Client: The target is a phospholipid/glycerol acyltransferase domain-containing protein from Chloroflexota: MTVAQPSNEVKFPHPIPGAPLISRLLMMAVSRYHVIGKHNIPRDEQFLMTANHLSYFDVPAIAAALDKQTWLIAFAAKKYKGTLMEPFFRMGSVVWVEQDSPDRRAIVEALNLIKAGYNFGIAPEGHRSRTKALLKGTEGAAFLATRANVQILPVGIWGTERILKHPRPKVTVVFGKPYRLPEGRAKGEQLAEYTDRIMCAIAALLPESYHGVYAGHPLIEEMKTIVRP

The starting binder is a nanobody: QVQLVETGGGLVQPGGSLRLSCAASGFTFEYSVMGWARQVPGKGLEWVSRINPGGIAKYQDSVKGRFTISRDNAKSTVYLQMNSLKPEDTAVYYCAKIQVVDEDIYYLWGQGTQVTVSS

The two are predicted to dock like this:
């Protein structure tokens, strides 16, 4: 009945109070901010959010569209803890990791957080894209979605890479329709296939110029029929 | 220190309703996943329901549609509304805080409240 009681410390910090409002004000100040498909954000079922990553402003761009009750936990590199960049990551809850991509321990922790009931967000690219288009996805998102049997909320973001380089550029965030991968222990080629589906779902929400390494991939057309709002 | 105090148990006839409350203290309630479990006589402990910080709930199949979990973050309280009660719902009901530490999941329990469904 009673289990050993660990420390009361929550490993991930809570978001800054008022983060959705603060993020909204920030995005309206630095950009012409547009959201498509906000109604696709699940209200009654937990989800794993998958998004492309072009800019540090991607975090407040997502946070600005969420209700204050929609809690996301995501990975952030420890090197930004205590720096001027930390507020951008603190618009949501974060699990700090040693580098830009999570190790096995961080992935297992994310799996347990999802199993416990938290919504979780991941950039399958593993880091911010310097080419300003989709990079090859890593298998972490497919692993989490299949092992936790959680629906995926695909998100496409563009225009954030132009903030501070142009006066108030147009920024668009698209929330696609949630979808699922088969539950189970996927390995090898199966995880690679599921990763391609996740990335093509994101590509289906982006303009063609952002498709990057997935340009022309046949799964994009399939995923357009599944995820487009 | 973490404290979870359940109230609202009692004796009720089949088809009746009860509402359980759990007052929580000693932790940041609004960031925690909270839940209910029950110890049914002759069976082990089983999960009933959980609710995440944003109010998204999950239920075991046997109570789905009859029980509703909810939370009030301002009062640090979680509730379980139990409708259409059946004799097999008779159990000690425990409030739970779910905690993830590294690669492990831990459960912190209250002292429980007895629910008895009998004619």
């Amino acid at each position: 009945m009673t289990v050993a009681q660990p420390s009361n410390e929550v490993k991930f910090p809570h978001p800054i109070p008022g983060a959705p409002l603060i993020s909204r004000l920030l995005m309206m100040a630095v950009s012409r901010y547009h959201v498509i498909g906000k109604h696709n954000i699940p209200r009654d079922e937990q989800f794993l959010m998958t998004a492309n990553h072009l800019s540090y402003f991607d975090v407040p761009a997502i946070a600005a569209a969420l209700d204050k009750q929609t809690w996301l936990i995501a990975f952030a590199a420890k090197k930004y803890k205590g720096t001027l960049m930390e507020p951008f990551f603190r618009m949501g809850s974060v699990v700090w990791v040693e580098q830009d991509s999570p190790d096995r321990r961080a992935i297992v922790e994310a799996l347990n957080l999802i199993k416990a009931g938290y919504n979780f967000g991941i950039a399958p690219e593993g880091h911010r894209s310097r080419t300003k288009a989709l990079l090859k996805g890593t298998e972490g998102a497919a692993f989490l979605a299949t092992r936790a049997n959680v629906q995926i909320l695909p998100v496409g973001i563009w225009g954030t890479e132009r903030i501070l380089k142009h006066p108030r550029p147009k920024v668009t965030v698209v929330f696609g329709k949630p979808y699922r991968l088969p539950e189970g222990r996927a390995k090898g080629e199966q995880l690679a296939e599921y990763t391609d589906r996740i990335m093509c779902a994101i590509a289906a929400l982006l303009p063609e110029s952002y498709h990057g390494v997935y340009a022309g991939h046949p799964l994009i057309e399939e995923m357009k029929t599944i995820v487009r709002p | 220190q973490v404290q979870l105090v359940e109230t609202g148990g009692g004796l009720v006839q089949p088809g009746g309703s009860l509402r359980l409350s759990c007052a929580a203290s000693g932790f940041t309630f609004e960031y925690s996943v909270m839940g209910w479990a029950r110890q049914v006589p002759g069976k082990g402990l089983e999960w009933v329901s959980r609710i995440n910080p944003g109010g998204i709930a999950k239920y075991q199949d046997s109570v789905k549609g009859r029980f509703t979990i909810s939370r009030d973050n301002a009062k640090s309280t979680v509730y379980l509304q139990m409708n259409s009660l059946k004799p097999e719902d008779t159990a000690v009901y425990y409030c739970a805080k779910i905690q993830v530490v590294d690669e492990d999941i831990y459960y912190l329990w209250g002292q429980g409240t007895q629910v008895t469904v009998s004619s």

How does it sit?

Consultant: All structures and binding changes here are computed predictions rather than measurements. Numbering runs sequentially along each chain, with no antibody scheme.

The binder's Tyr31 and Val33 in CDR1 and Pro53 in CDR2 cover a patch formed by target His14, Pro15, Trp71, Ala116 and Tyr118. CDR2 also reaches an acidic loop, while CDR3 lies against the helix around target Asn112 and the target's N-terminal stretch.

Client: What does E30S do in CDR1?

Consultant: It is predicted to be tolerated, with affinity about unchanged. Glutamate and serine both only graze target Trp71, so the lost length and charge probably matter little. The starting design remains the running best.

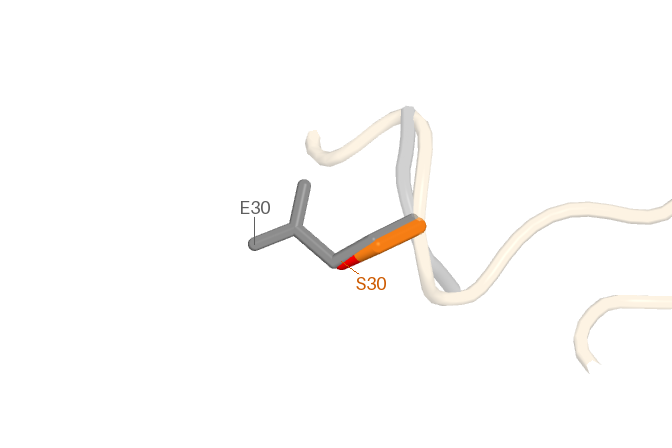
Close-up of E30S, with the old side chain gray and the new one orange; target residues, blue in these views, are too distant to appear here. Each close-up shows one of several predicted models, with close polar atoms joined by dashes; the description keeps to bonds found in a majority of the models.

Client: What about T28D in CDR1 with E103L in CDR3?

Consultant: Predicted affinity is higher, and this candidate becomes the running best. Binder Thr28 has no consistent contact, whereas Asp28 rests against target His14 and hydrogen-bonds to it. Leu103 keeps the glutamate's contact with target Val108 and its backbone hydrogen bond to Asn112, and adds contact with Glu109. Removing a negative charge beside that target glutamate may help. Binder Asp102 loses its salt bridge to target Arg105, apparently an affordable cost. Neither substitution can be credited alone.

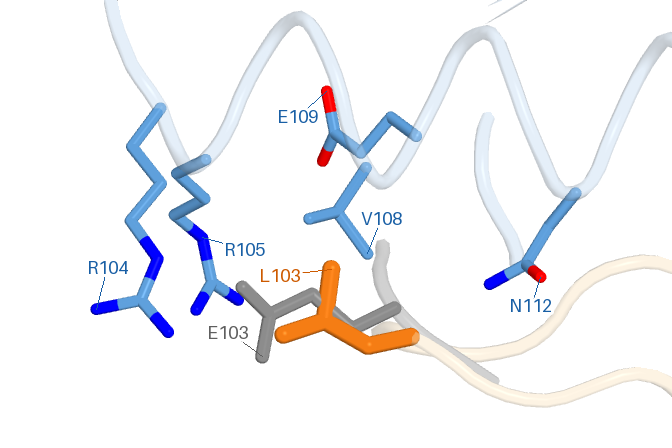
E103L beside target Arg105, Val108, Glu109 and Asn112.

Client: How does P53A in CDR2 fare?

Consultant: It is predicted to be severely damaging and is dropped. Binder Pro53 lies against the aromatic rings of target Trp71 and Tyr118; with alanine, the nanobody cannot be placed reliably. Proline plausibly supplies both a fitted nonpolar surface and a constrained loop shape.

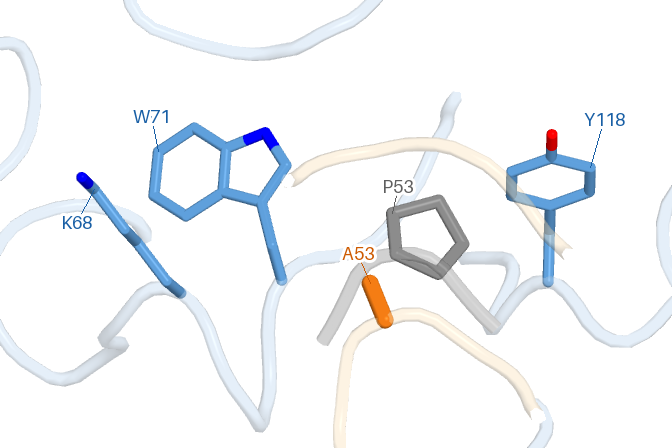
P53A with target Lys68, Trp71 and Tyr118.

Client: And I56R in CDR2 with I105E in CDR3?

Consultant: Predicted affinity is far lower, so both isoleucines stay. Binder Ile56 meets target Asp44, Glu45 and Gln46, while binder Ile105 meets target Asn112 and Lys115. The new charges look complementary, yet no dependable binding arrangement emerges. Stripping water from charged groups may cost more than pairing them returns, though either substitution could be responsible.

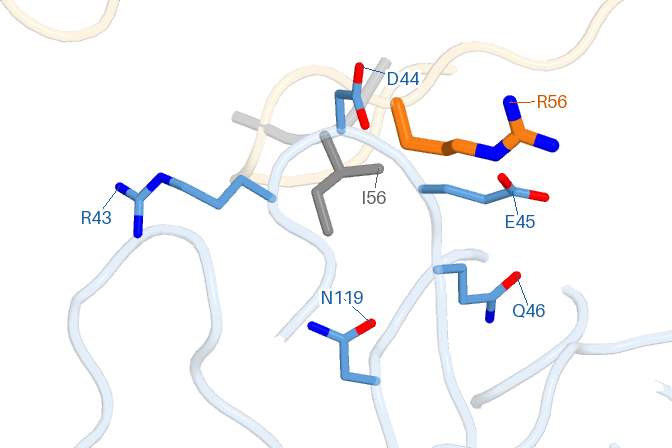
I56R near target Arg43, Asp44, Glu45 and Gln46.

Client: What happens with N52A in CDR2?

Consultant: The substitution is predicted to be damaging and is not kept. Binder Asn52 hydrogen-bonds to the backbone of target Gly117. Alanine's methyl group cannot make that bond and scarcely reaches the glycine. A new hydrogen bond from binder Arg50 to the backbone of target Lys115 seems insufficient compensation.

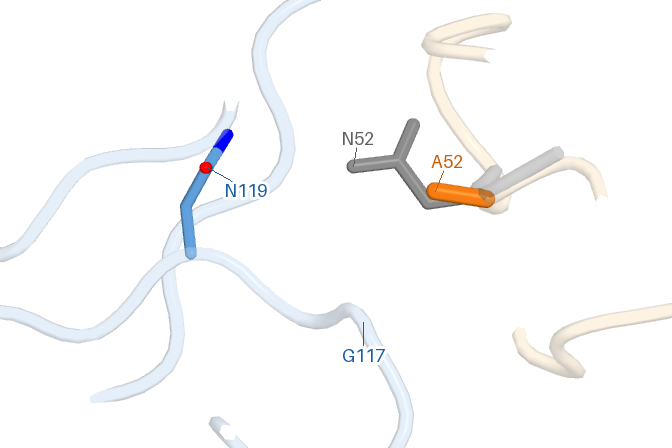
N52A with target Gly117 and Asn119.

Client: What of V33W in CDR1 with I98L in CDR3?

Consultant: This candidate has much lower predicted affinity, and the running best stands. Binder Val33 sits against target Ala116, Gly117 and Tyr118, and binder Ile98 shares that alanine. The altered nanobody has no trustworthy placement. Tryptophan may be too bulky here, but leucine's different branching could also contribute.

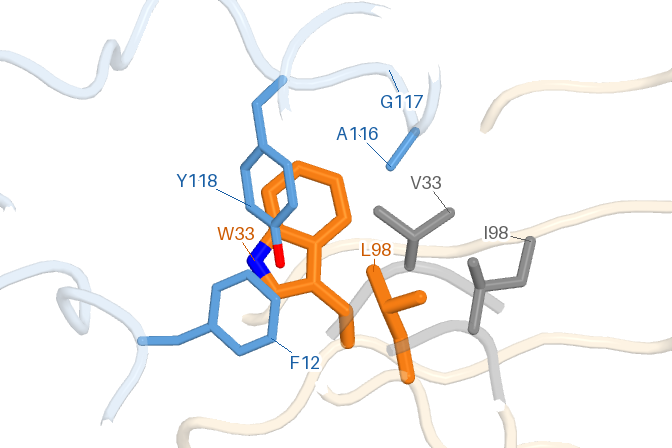
V33W and I98L among target Phe12, Ala116, Gly117 and Tyr118.

Client: And I98M by itself?

Consultant: Predicted affinity is lower, so Ile98 stays. Methionine still touches target Ala116, and binder Asp102 even regains its salt bridge to target Arg105, so the contacts do not explain the decline. Perhaps the stiffer, branched isoleucine supports the loop better.

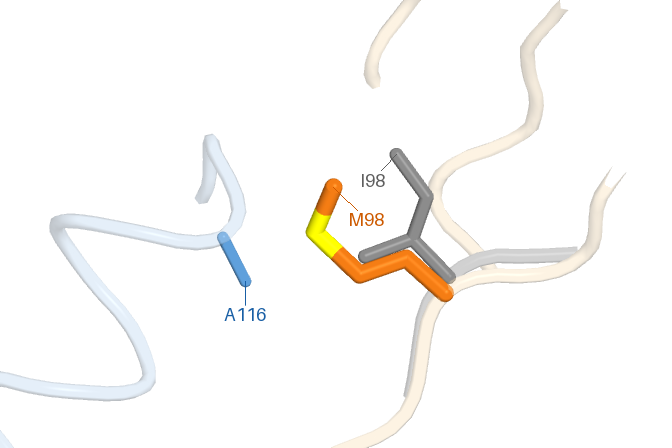
I98M next to target Ala116.

Client: How about D28F in CDR1 with D102S in CDR3?

Consultant: Together they are predicted to be damaging, and neither is retained. Binder Phe28 still touches target His14 but lacks aspartate's hydrogen bond. Binder Asp102 rests against target Asn8, whereas Ser102 hydrogen-bonds to target Arg105 and Glu109, with a backbone bond to Asn112. The loss at His14 may outweigh these gains, although the pair leaves that unresolved.

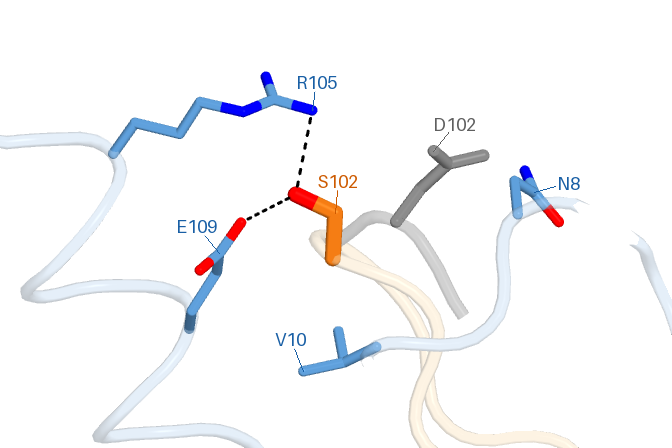
D102S with target Asn8, Val10, Arg105 and Glu109.

Client: What follows from P53M in CDR2 with L103H in CDR3?

Consultant: Predicted affinity is sharply lower, and the pair is set aside. In the running best, Pro53 meets target Trp71 and Tyr118, and Leu103 meets target Val108 and Glu109. The candidate's position is too uncertain to assign new contacts. Given P53A, losing proline could suffice, so histidine's own effect is unknown.

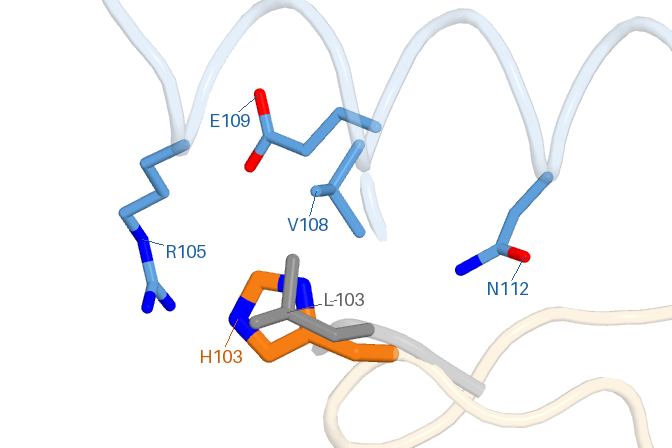
L103H, overlaid on the earlier design's pose, with target Arg105, Val108, Glu109 and Asn112.

Client: And V101A with D104E, both in CDR3?

Consultant: The pair is predicted to be advantageous and joins the running best. Binder Ala101 touches target Pro6, Asn8 and Glu9 just as valine does, and binder Glu104, like aspartate, only brushes target Asn112. One side chain shrinks and the other lengthens, but the contacts reveal neither why this helps nor which matters.

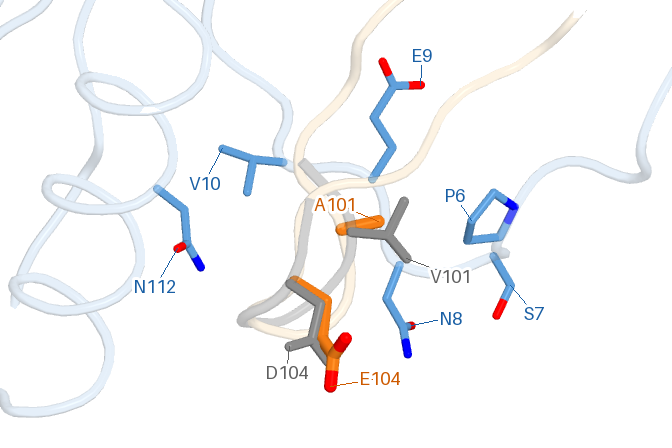
V101A and D104E with target Pro6, Asn8, Glu9 and Asn112.

Client: What does V33L in CDR1 do alongside K97H in CDR3?

Consultant: The combination is predicted to be strongly damaging and is discarded. Binder Lys97 forms a salt bridge with target Glu9, which the shorter, mostly neutral histidine hardly reaches. Leu33 keeps valine's neighbours but loses the backbone hydrogen bond to target Tyr118. Binder Ile98 and Val100 also lose contact with target Ala116 and Val10, respectively. Lost charge pairing and extra bulk are both plausible causes.

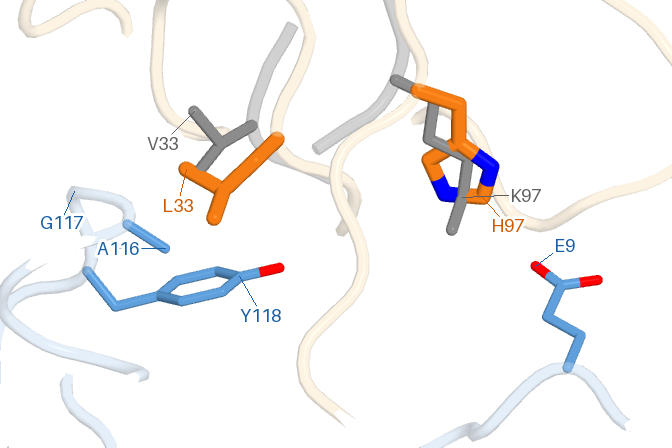
V33L and K97H with target Glu9, Ala116, Gly117 and Tyr118.

Client: How does Y106Q in CDR3 turn out?

Consultant: Predicted affinity is higher, making this the running best. Neither tyrosine nor the smaller, polar glutamine contacts the target consistently at this stage, and binder Ala101 loses contact with target Glu9. The contacts leave the gain unexplained; an effect on loop shape is possible.

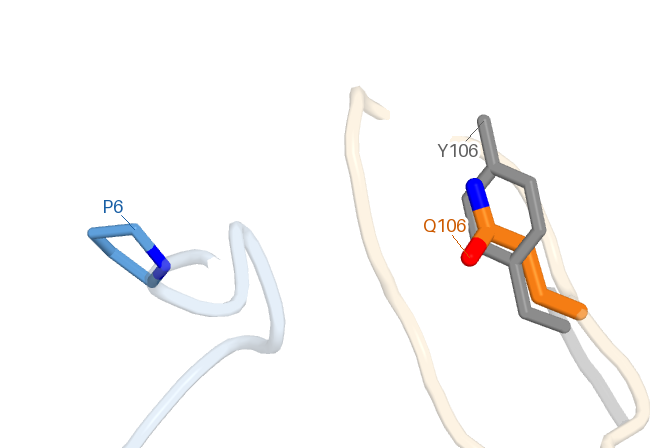
Y106Q with target Pro6.

Client: What about Y31V in CDR1 with N52G in CDR2?

Consultant: They are predicted to be highly damaging, leaving the running best unchanged. Binder Tyr31 spans target His14, Pro15 and Trp71, with a backbone hydrogen bond to Tyr118; valine keeps only His14. Binder Gly52 loses asparagine's bond to target Gly117, and the nanobody shifts. Both losses probably matter, though only position 52 is also varied alone.

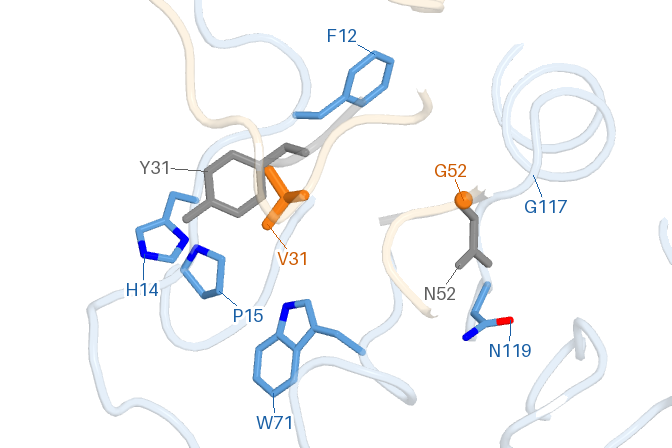
Y31V and N52G with target His14, Pro15, Trp71 and Gly117.

Client: And D28S in CDR1 with P53W in CDR2?

Consultant: Predicted affinity is far lower, so neither carries forward. Binder Ser28 gives up aspartate's hold on target His14. Trp53 keeps proline's partners and adds target Pro15 and Lys68, but binder Tyr31, Val33 and Ile98 lose contact with target Trp71, Gly117 and Ala116, respectively. The large ring may displace its neighbours, though its effect cannot be separated from serine's.

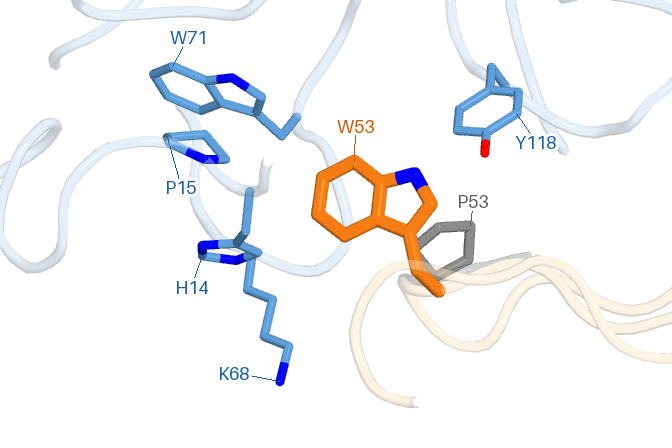
P53W among target His14, Pro15, Lys68, Trp71 and Tyr118.

Client: Which design is best overall?

Consultant: The one carrying T28D, V101A, E103L, D104E and Y106Q, with a confidently modelled interface and far higher predicted affinity than the start: QVQLVETGGGLVQPGGSLRLSCAASGFDFEYSVMGWARQVPGKGLEWVSRINPGGIAKYQDSVKGRFTISRDNAKSTVYLQMNSLKPEDTAVYYCAKIQVADLEIQYLWGQGTQVTVSS

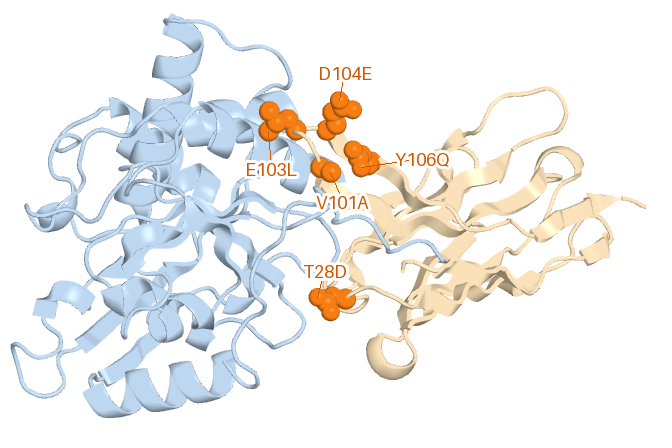
The whole final complex, target pale blue and binder pale orange, with side chains that differ from the start as orange spheres.

Client: What does this target want from a binder?

Consultant: The predictions favor a closely fitted centre: aromatic Tyr31, compact Val33, rigid Pro53 and branched Ile98 on the binder, covering the surface around target Trp71, Ala116 and Tyr118. They also favor specific polar partners: binder Asp28 for target His14, Asn52 for the target's Gly117 backbone, and Lys97 for target Glu9. The favored binder keeps nonpolar side chains at 56, 100, 103 and 105. Among these positions, evidence is most direct at 52, 53 and 98, where single substitutions lower predicted affinity.

The predictions argue against replacing binder Pro53, enlarging Val33, or adding charges merely because opposite ones lie nearby. Extra contacts are no guarantee of higher predicted affinity, especially when existing ones are lost.